Biochemist: The target is a bacterial KTSC domain-containing protein: MHTYKNEAENSGVSAYEIGTDFIIIEFEDTNRYLYTYQSTGKEHIEQMKILAITGQGLATYINQHVREHYAEKLT

The starting design is a minibinder of 71 residues: QKHDKDKKKLKAIFKFLIGILKDLLGMRSKVEEKAKKDPNDKDAKAMVEFLDDIMDALFAILIAITELMDD

Co-folded model of the target and the binder:
Amino acid sequence: MHTYKNEAENSGVSAYEIGTDFIIIEFEDTNRYLYTYQSTGKEHIEQMKILAITGQGLATYINQHVREHYAEKLT
Amino acid sequence: QKHDKDKKKLKAIFKFLIGILKDLLGMRSKVEEKAKKDPNDKDAKAMVEFLDDIMDALFAILIAITELMDD
């Protein structure tokens, strides 16, 4: 997984992993969640990928637009 | 000195590629909407696949740039 830069501070996201149709988000409590095109929607996944790479606004985006629509809690 | 100049160039490339990626995402959204309205529009479906391939390549490049900037 790749470290999330957290440029904006106060983010609960610590790391991410990107695939073609998914993103895995690790939060600072060490829990990991799988988000897929099917569970979350293609446009949300693509936007989350951009925010993950830029290190800005990912946690806010999840809270506002995605909430708990993940496919699976991995840990 | 040389390291700092390289990092400045990498940041400029990163910012440029992020802008392209955002533009591609916007285009993908429009073309996919067209493909949903007409499932027989094979040109729209092919364009979505093409944009997905380009975006995947850009994500890989951007990840590599972040790793170089963390050096």
């Amino acid at each position: 997984m790749h470290t999330y830069k957290n440029e904006a501070e106060n983010s609960g996201v610590s790391a991410y992993e990107i695939g073609t149709d998914f993103i895995i988000i690790e939060f600072e409590d060490t829990n990991r969640y799988l988000y897929t095109y099917q569970s979350t929607g293609k446009e949300h996944i693509e936007q989350m990928k951009i925010l993950a790479i830029t290190g800005q606004g990912l946690a806010t985006y999840i809270n506002q637009h995605v909430r708990e629509h993940y496919a699976e809690k991995l840990t | 000195q040389k390291h700092d100049k390289d990092k400045k160039k990498l940041k400029a490339i990163f910012k440029f590629l992020i802008g392209i990626l955002k533009d591609l995402l916007g285009m993908r959204s429009k073309v996919e909407e067209k493909a949903k309205k007409d499932p027989n529009d094979k040109d729209a479906k092919a364009m979505v696949e093409f944009l997905d391939d380009i975006m995947d390549a850009l994500f890989a490049i951007l990840i590599a740039i972040t790793e170089l900037m963390d050096d």

Where do they meet?

Structural biologist: Two binder helices lie against a helical surface of the target, where I50, I53 and T54 form a largely nonpolar patch beside the charged K42, E46 and K49. The binder's second helix also reaches target loop residues H2 and T20. All structures and outcomes here are computed rather than measured, so real binding may differ.

Biochemist: The first trial makes L25I and F59Y in the binder. What happens?

Structural biologist: L25, in the first helix, rests on target E46 and I50, and F59, in the second, on target K49, I50 and I53. Predicted binding is stronger, making this the running best. I25 only grazes its neighbours, while Y59 keeps target K49 and I53, reaches target I18 and hydrogen bonds to E46. The added hydroxyl plausibly helps, though neither replacement is tested alone.

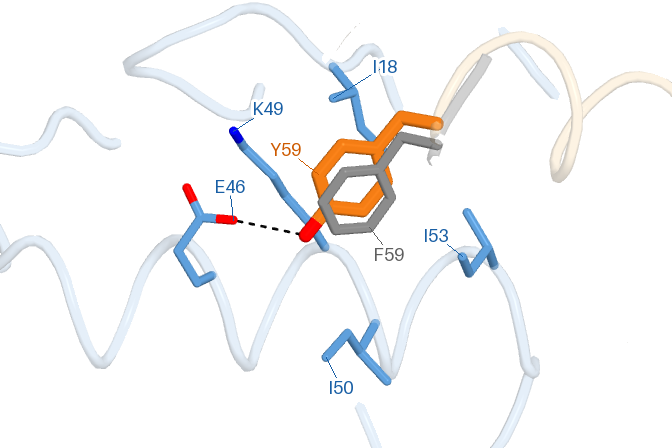
F59Y near target I18, E46, K49, I50 and I53, with the old side chain gray, the new one orange and target residues blue. Dashes in these pictures mark polar contacts in a single prediction; the text follows the consensus of the predictions, so the two can differ.

Biochemist: What about I18W with R28K?

Structural biologist: In the first helix, binder I18 touches target I53, and R28 sits near the like charge of target K42. Predicted affinity is lower, so both are dropped. W18 lies against target I50 and T54, and K28 hydrogen bonds to target Y37, but binder K22 loses target I50. The bulky indole may disturb nearby packing.

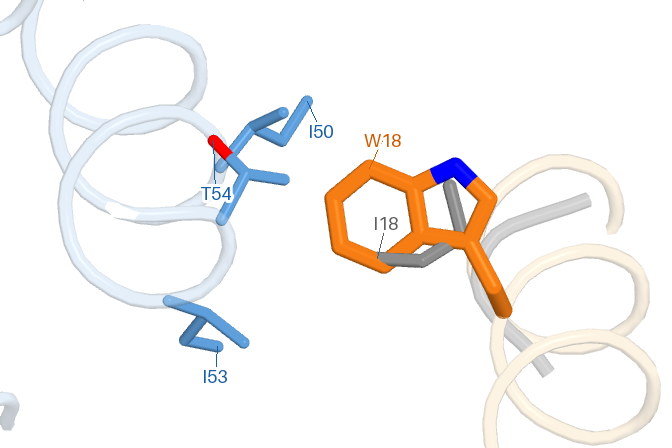
I18W with target I50, I53 and T54.

Biochemist: And Y59Q?

Structural biologist: The tyrosine contacts target I18, E46, K49 and I53. Glutamine is predicted to be strongly deleterious, and the binder can no longer be placed reliably. Although an amide can hydrogen bond, it probably cannot supply the ring's reach and packing surface.

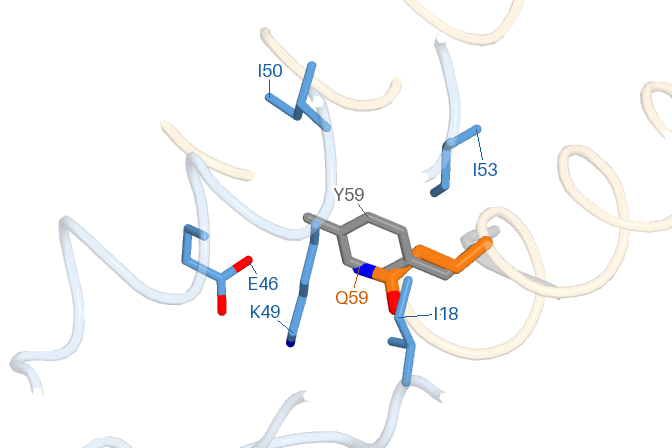
Y59Q with target I18, E46, K49, I50 and I53.

Biochemist: How does E32Y fare?

Structural biologist: E32, in the first helix, forms a salt bridge with target K42. The replacement is expected to hurt badly. Y32 finds no lasting partner, which suggests that the negative charge facing that lysine matters.

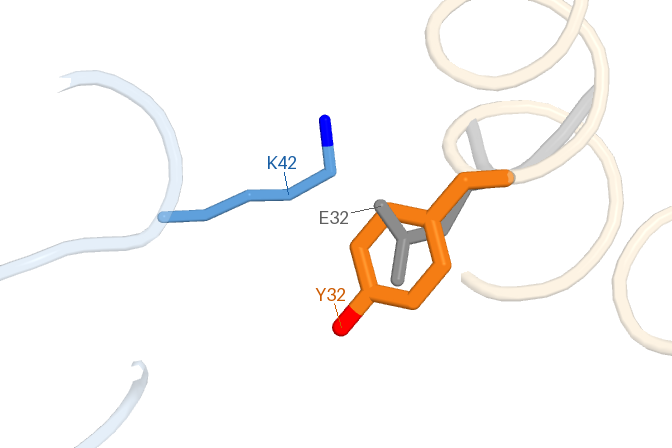
E32Y with target K42.

Biochemist: What does I18W do alone?

Structural biologist: Again it replaces an isoleucine touching target I53. Predicted binding is much weaker than for the running best, with no dependable arrangement of the complex. Tryptophan is probably too large here, and the milder loss earlier suggests that R28K partly cushions it.

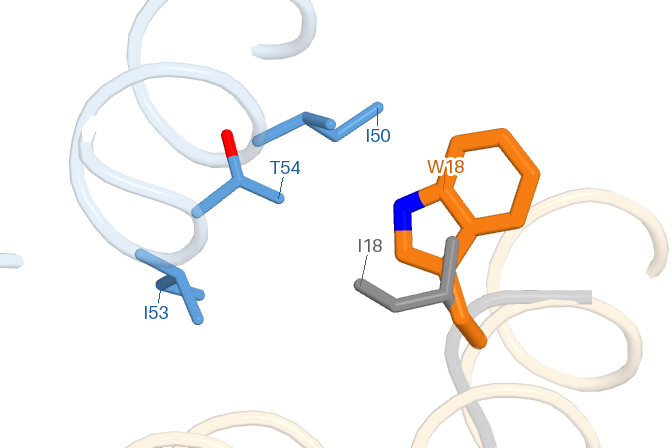
I18W with target I50, I53 and T54.

Biochemist: What about D56E?

Structural biologist: D56, in the second helix, nestles against target T20 and hydrogen bonds to it. Predicted affinity is far lower. E56 keeps the charge but makes no consistent contact, so the extra methylene likely carries the carboxylate out of position.

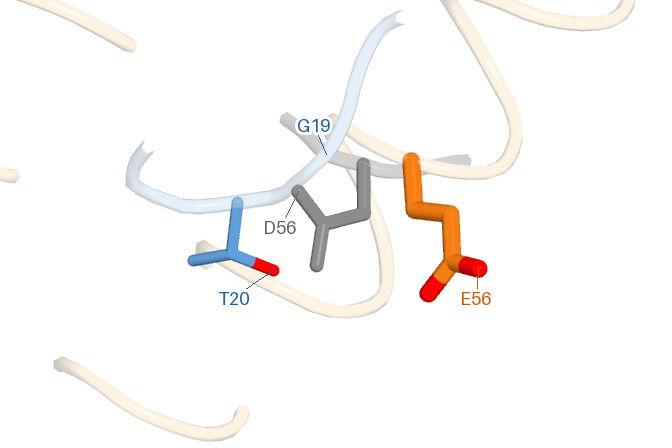
D56E with target G19 and T20.

Biochemist: And D56N?

Structural biologist: This changes the same aspartate on target T20, and is predicted to diminish binding, though less severely. N56 retains the hydrogen bond but loses the close packing. Together these trials suggest that length matters most, with the carboxylate fitting better than the amide. D56 stays.

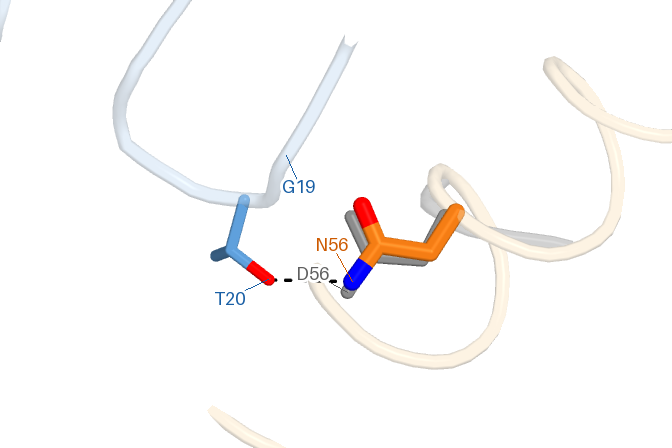
D56N with target G19 and T20.

Biochemist: What happens with Y59W?

Structural biologist: Y59 lies on target I18, K49 and I53 and bonds to E46. With tryptophan, predicted binding is weaker. W59 keeps that packing and adds target I50, but the hydrogen bond disappears, and binder D52 and D56 no longer sit snugly on target T20. The larger ring may shift the second helix, and tyrosine is retained.

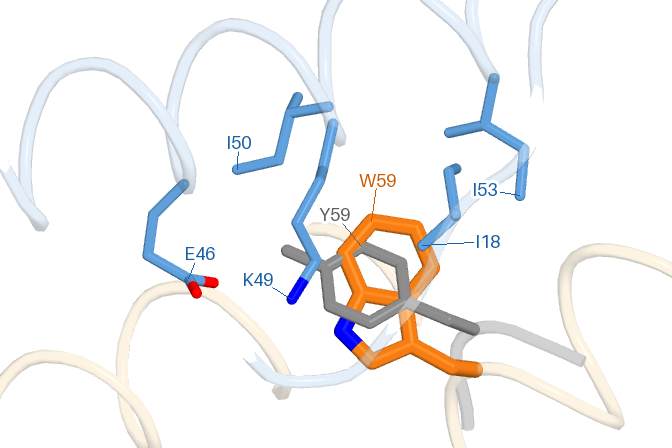
Y59W with target I18, E46, K49, I50 and I53.

Biochemist: How about F14A?

Structural biologist: F14, in the first helix, covers target I53 and T54. Alanine is predicted to be beneficial and joins the running best. A14 has no stable contact itself, but binder I63 and T66 now meet target I53, and binder I18 moves from I53 to I50. Removing the ring may let the second helix settle onto the patch, so a residue that makes contacts can still be in the way.

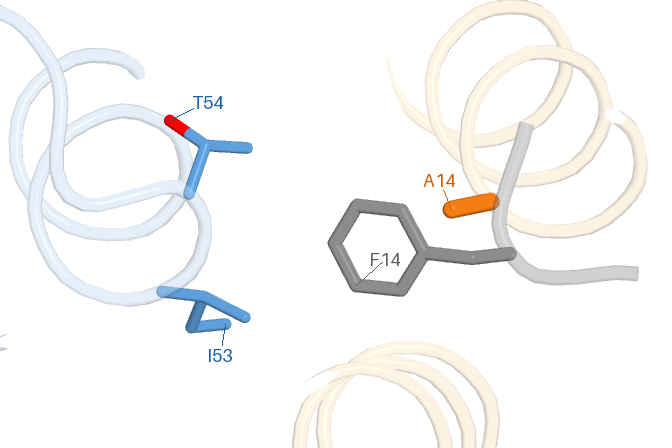
F14A with target I53 and T54.

Biochemist: What do A14K and E49A do together?

Structural biologist: Neither A14 nor binder E49, in the second helix, holds a steady contact with the target. The pair is predicted to diminish binding sharply and is discarded. K14 lies against target I53 and bonds to its backbone, while binder I18 and K22 lose target I50. A long side chain may crowd position 14 again, but losing the glutamate could also contribute.

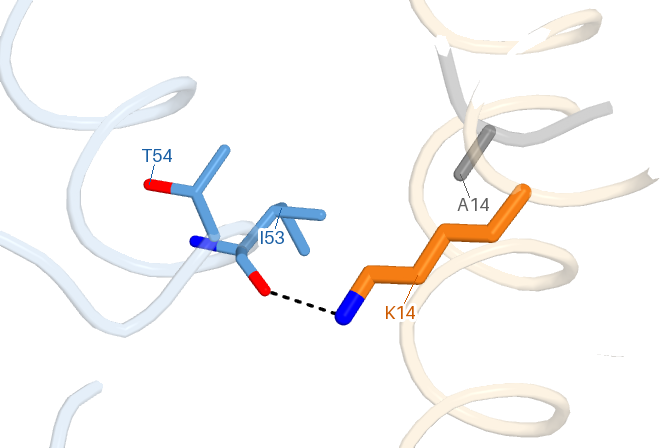
A14K with target I53 and T54.

Biochemist: And D52T?

Structural biologist: D52, in the second helix, leans on target T20. Predicted affinity is higher with threonine, which is carried forward. T52 only brushes T20, yet binder R28 gains a hydrogen bond to target Y37 and a salt bridge with target E46, and Y59 adds a bond to the E46 backbone. The benefit seems indirect, perhaps because removing a negative charge frees R28 to engage the target.

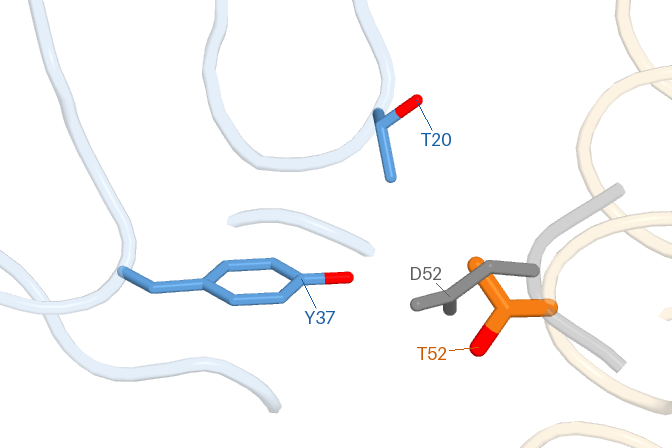
D52T with target T20 and Y37.

Biochemist: How does Y59L compare with the running best?

Structural biologist: Y59 now bonds to both the side chain and backbone of target E46 while resting on K49 and I53. Leucine is expected to hurt greatly. L59 touches the same lysine and isoleucine but cannot make those bonds, and binder I63 loses target H2. Nonpolar contact alone appears insufficient here.

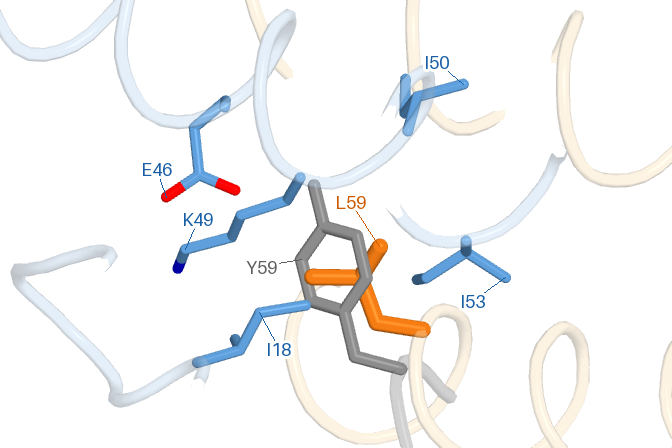
Y59L with target I18, E46, K49, I50 and I53.

Biochemist: What about L62Y with E67R?

Structural biologist: In the second helix, L62 touches target I53 and E67 hydrogen bonds to target H2. Predicted binding is weaker, so neither is kept. Both new residues retain those partners, but binder M55 loses target E46, and Y59 loses its bond to that backbone. The binder may tilt, though either replacement could be responsible.

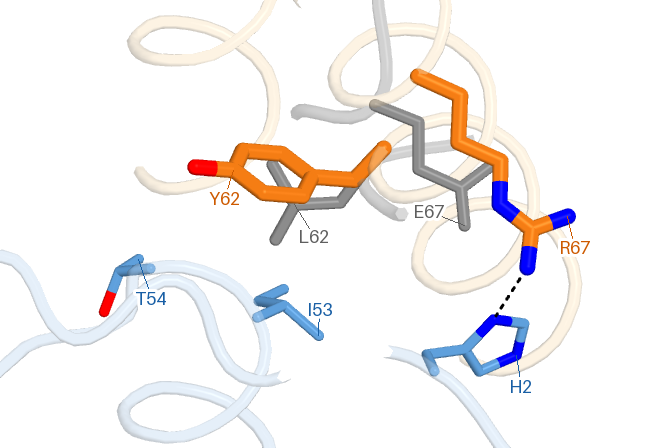
L62Y and E67R with target H2, I53 and T54.

Biochemist: And E67L?

Structural biologist: This replaces the glutamate bonded to target H2, and is predicted to be neutral, leaving the running best unchanged. L67 has no regular partner, and binder D70 loses its salt bridge with target K5. These polar links probably add little, perhaps because water competes for them.

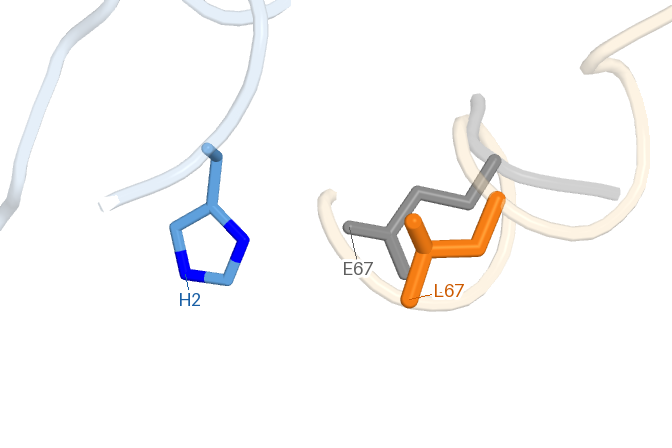
E67L with target H2.

Biochemist: What comes of I18Y with L62K?

Structural biologist: Binder I18 now just skims target I50 and T54, while L62 sits on target I53. The pair is predicted to be highly deleterious, and no trustworthy complex emerges to show why. A large ring at 18 may crowd the interface, and lysine would put a charge against a nonpolar surface, but their effects cannot be separated.

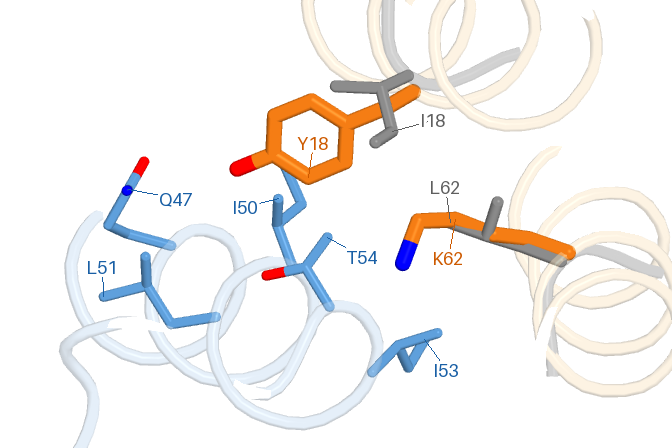
I18Y and L62K laid onto the earlier design's pose, with target Q47, I50, L51, I53 and T54.

Biochemist: How about M55F?

Structural biologist: M55, in the second helix, lies along target E46. Predicted affinity is much lower, and the binder's placement becomes uncertain. A rigid ring may not fit where flexible methionine does, beside the glutamate that binder R28 and Y59 both engage.

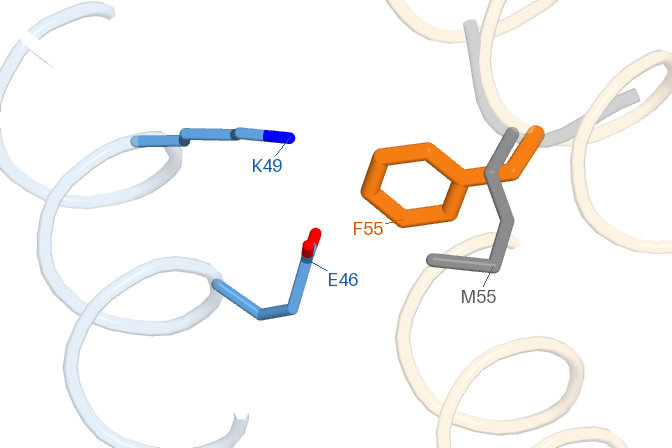
M55F laid onto the earlier design's pose, with target E46 and K49.

Biochemist: What does R28A do?

Structural biologist: R28 hydrogen bonds to target Y37 and pairs with target E46. Alanine is predicted to diminish binding. A28 loses both links and scarcely reaches target K42, while binder E32 no longer lies against that lysine. Arginine's reach and charge likely hold this region together.

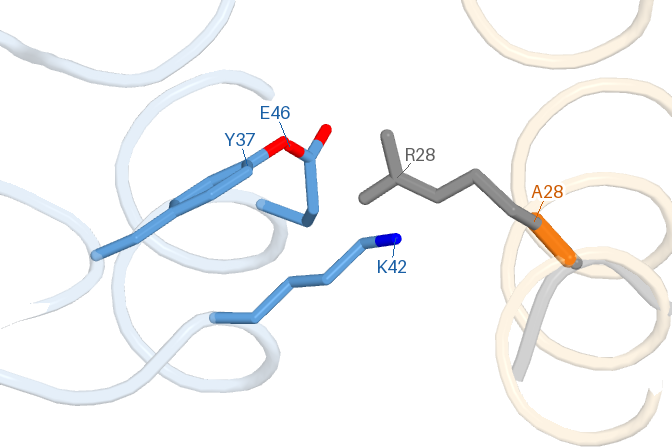
R28A with target Y37, K42 and E46.

Biochemist: Which design is best overall?

Structural biologist: The one carrying F14A, L25I, D52T and F59Y. Its predicted binding is far stronger than the starting design's, and its interface is modelled with confidence.

Its sequence is: QKHDKDKKKLKAIAKFLIGILKDLIGMRSKVEEKAKKDPNDKDAKAMVEFLTDIMDALYAILIAITELMDD

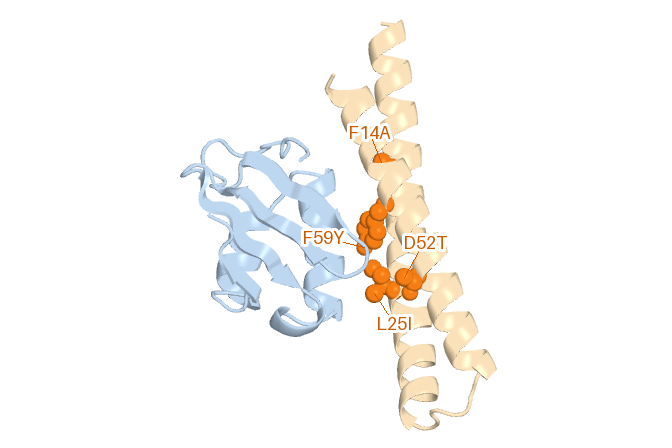
The final complex, with the target pale blue, the binder pale orange and side chains that differ from the start as orange spheres.

Biochemist: So what does this target want from a binder?

Structural biologist: The predictions favor an interface built around target E46, with binder Y59 supplying a ring and hydrogen bonds, M55 flexible packing, and R28 a salt bridge plus a bond to target Y37. They also favor glutamate at binder position 32 facing target K42, and the short aspartate at 56 against target T20. Binder L62, I63 and T66 cover target I53 with modest side chains, while K22 lies on target I50. Alanine is preferred at binder position 14 and threonine at 52, apparently because they let other residues engage, whereas the hydrogen bond from 67 seems dispensable.

The predictions argue against large aromatics at binder positions 18 and 55, and probably against bulk at 14. They also disfavor lengthening D56, swapping E32 for an uncharged ring, trimming R28 to alanine, or giving up either the ring or the hydroxyl of Y59.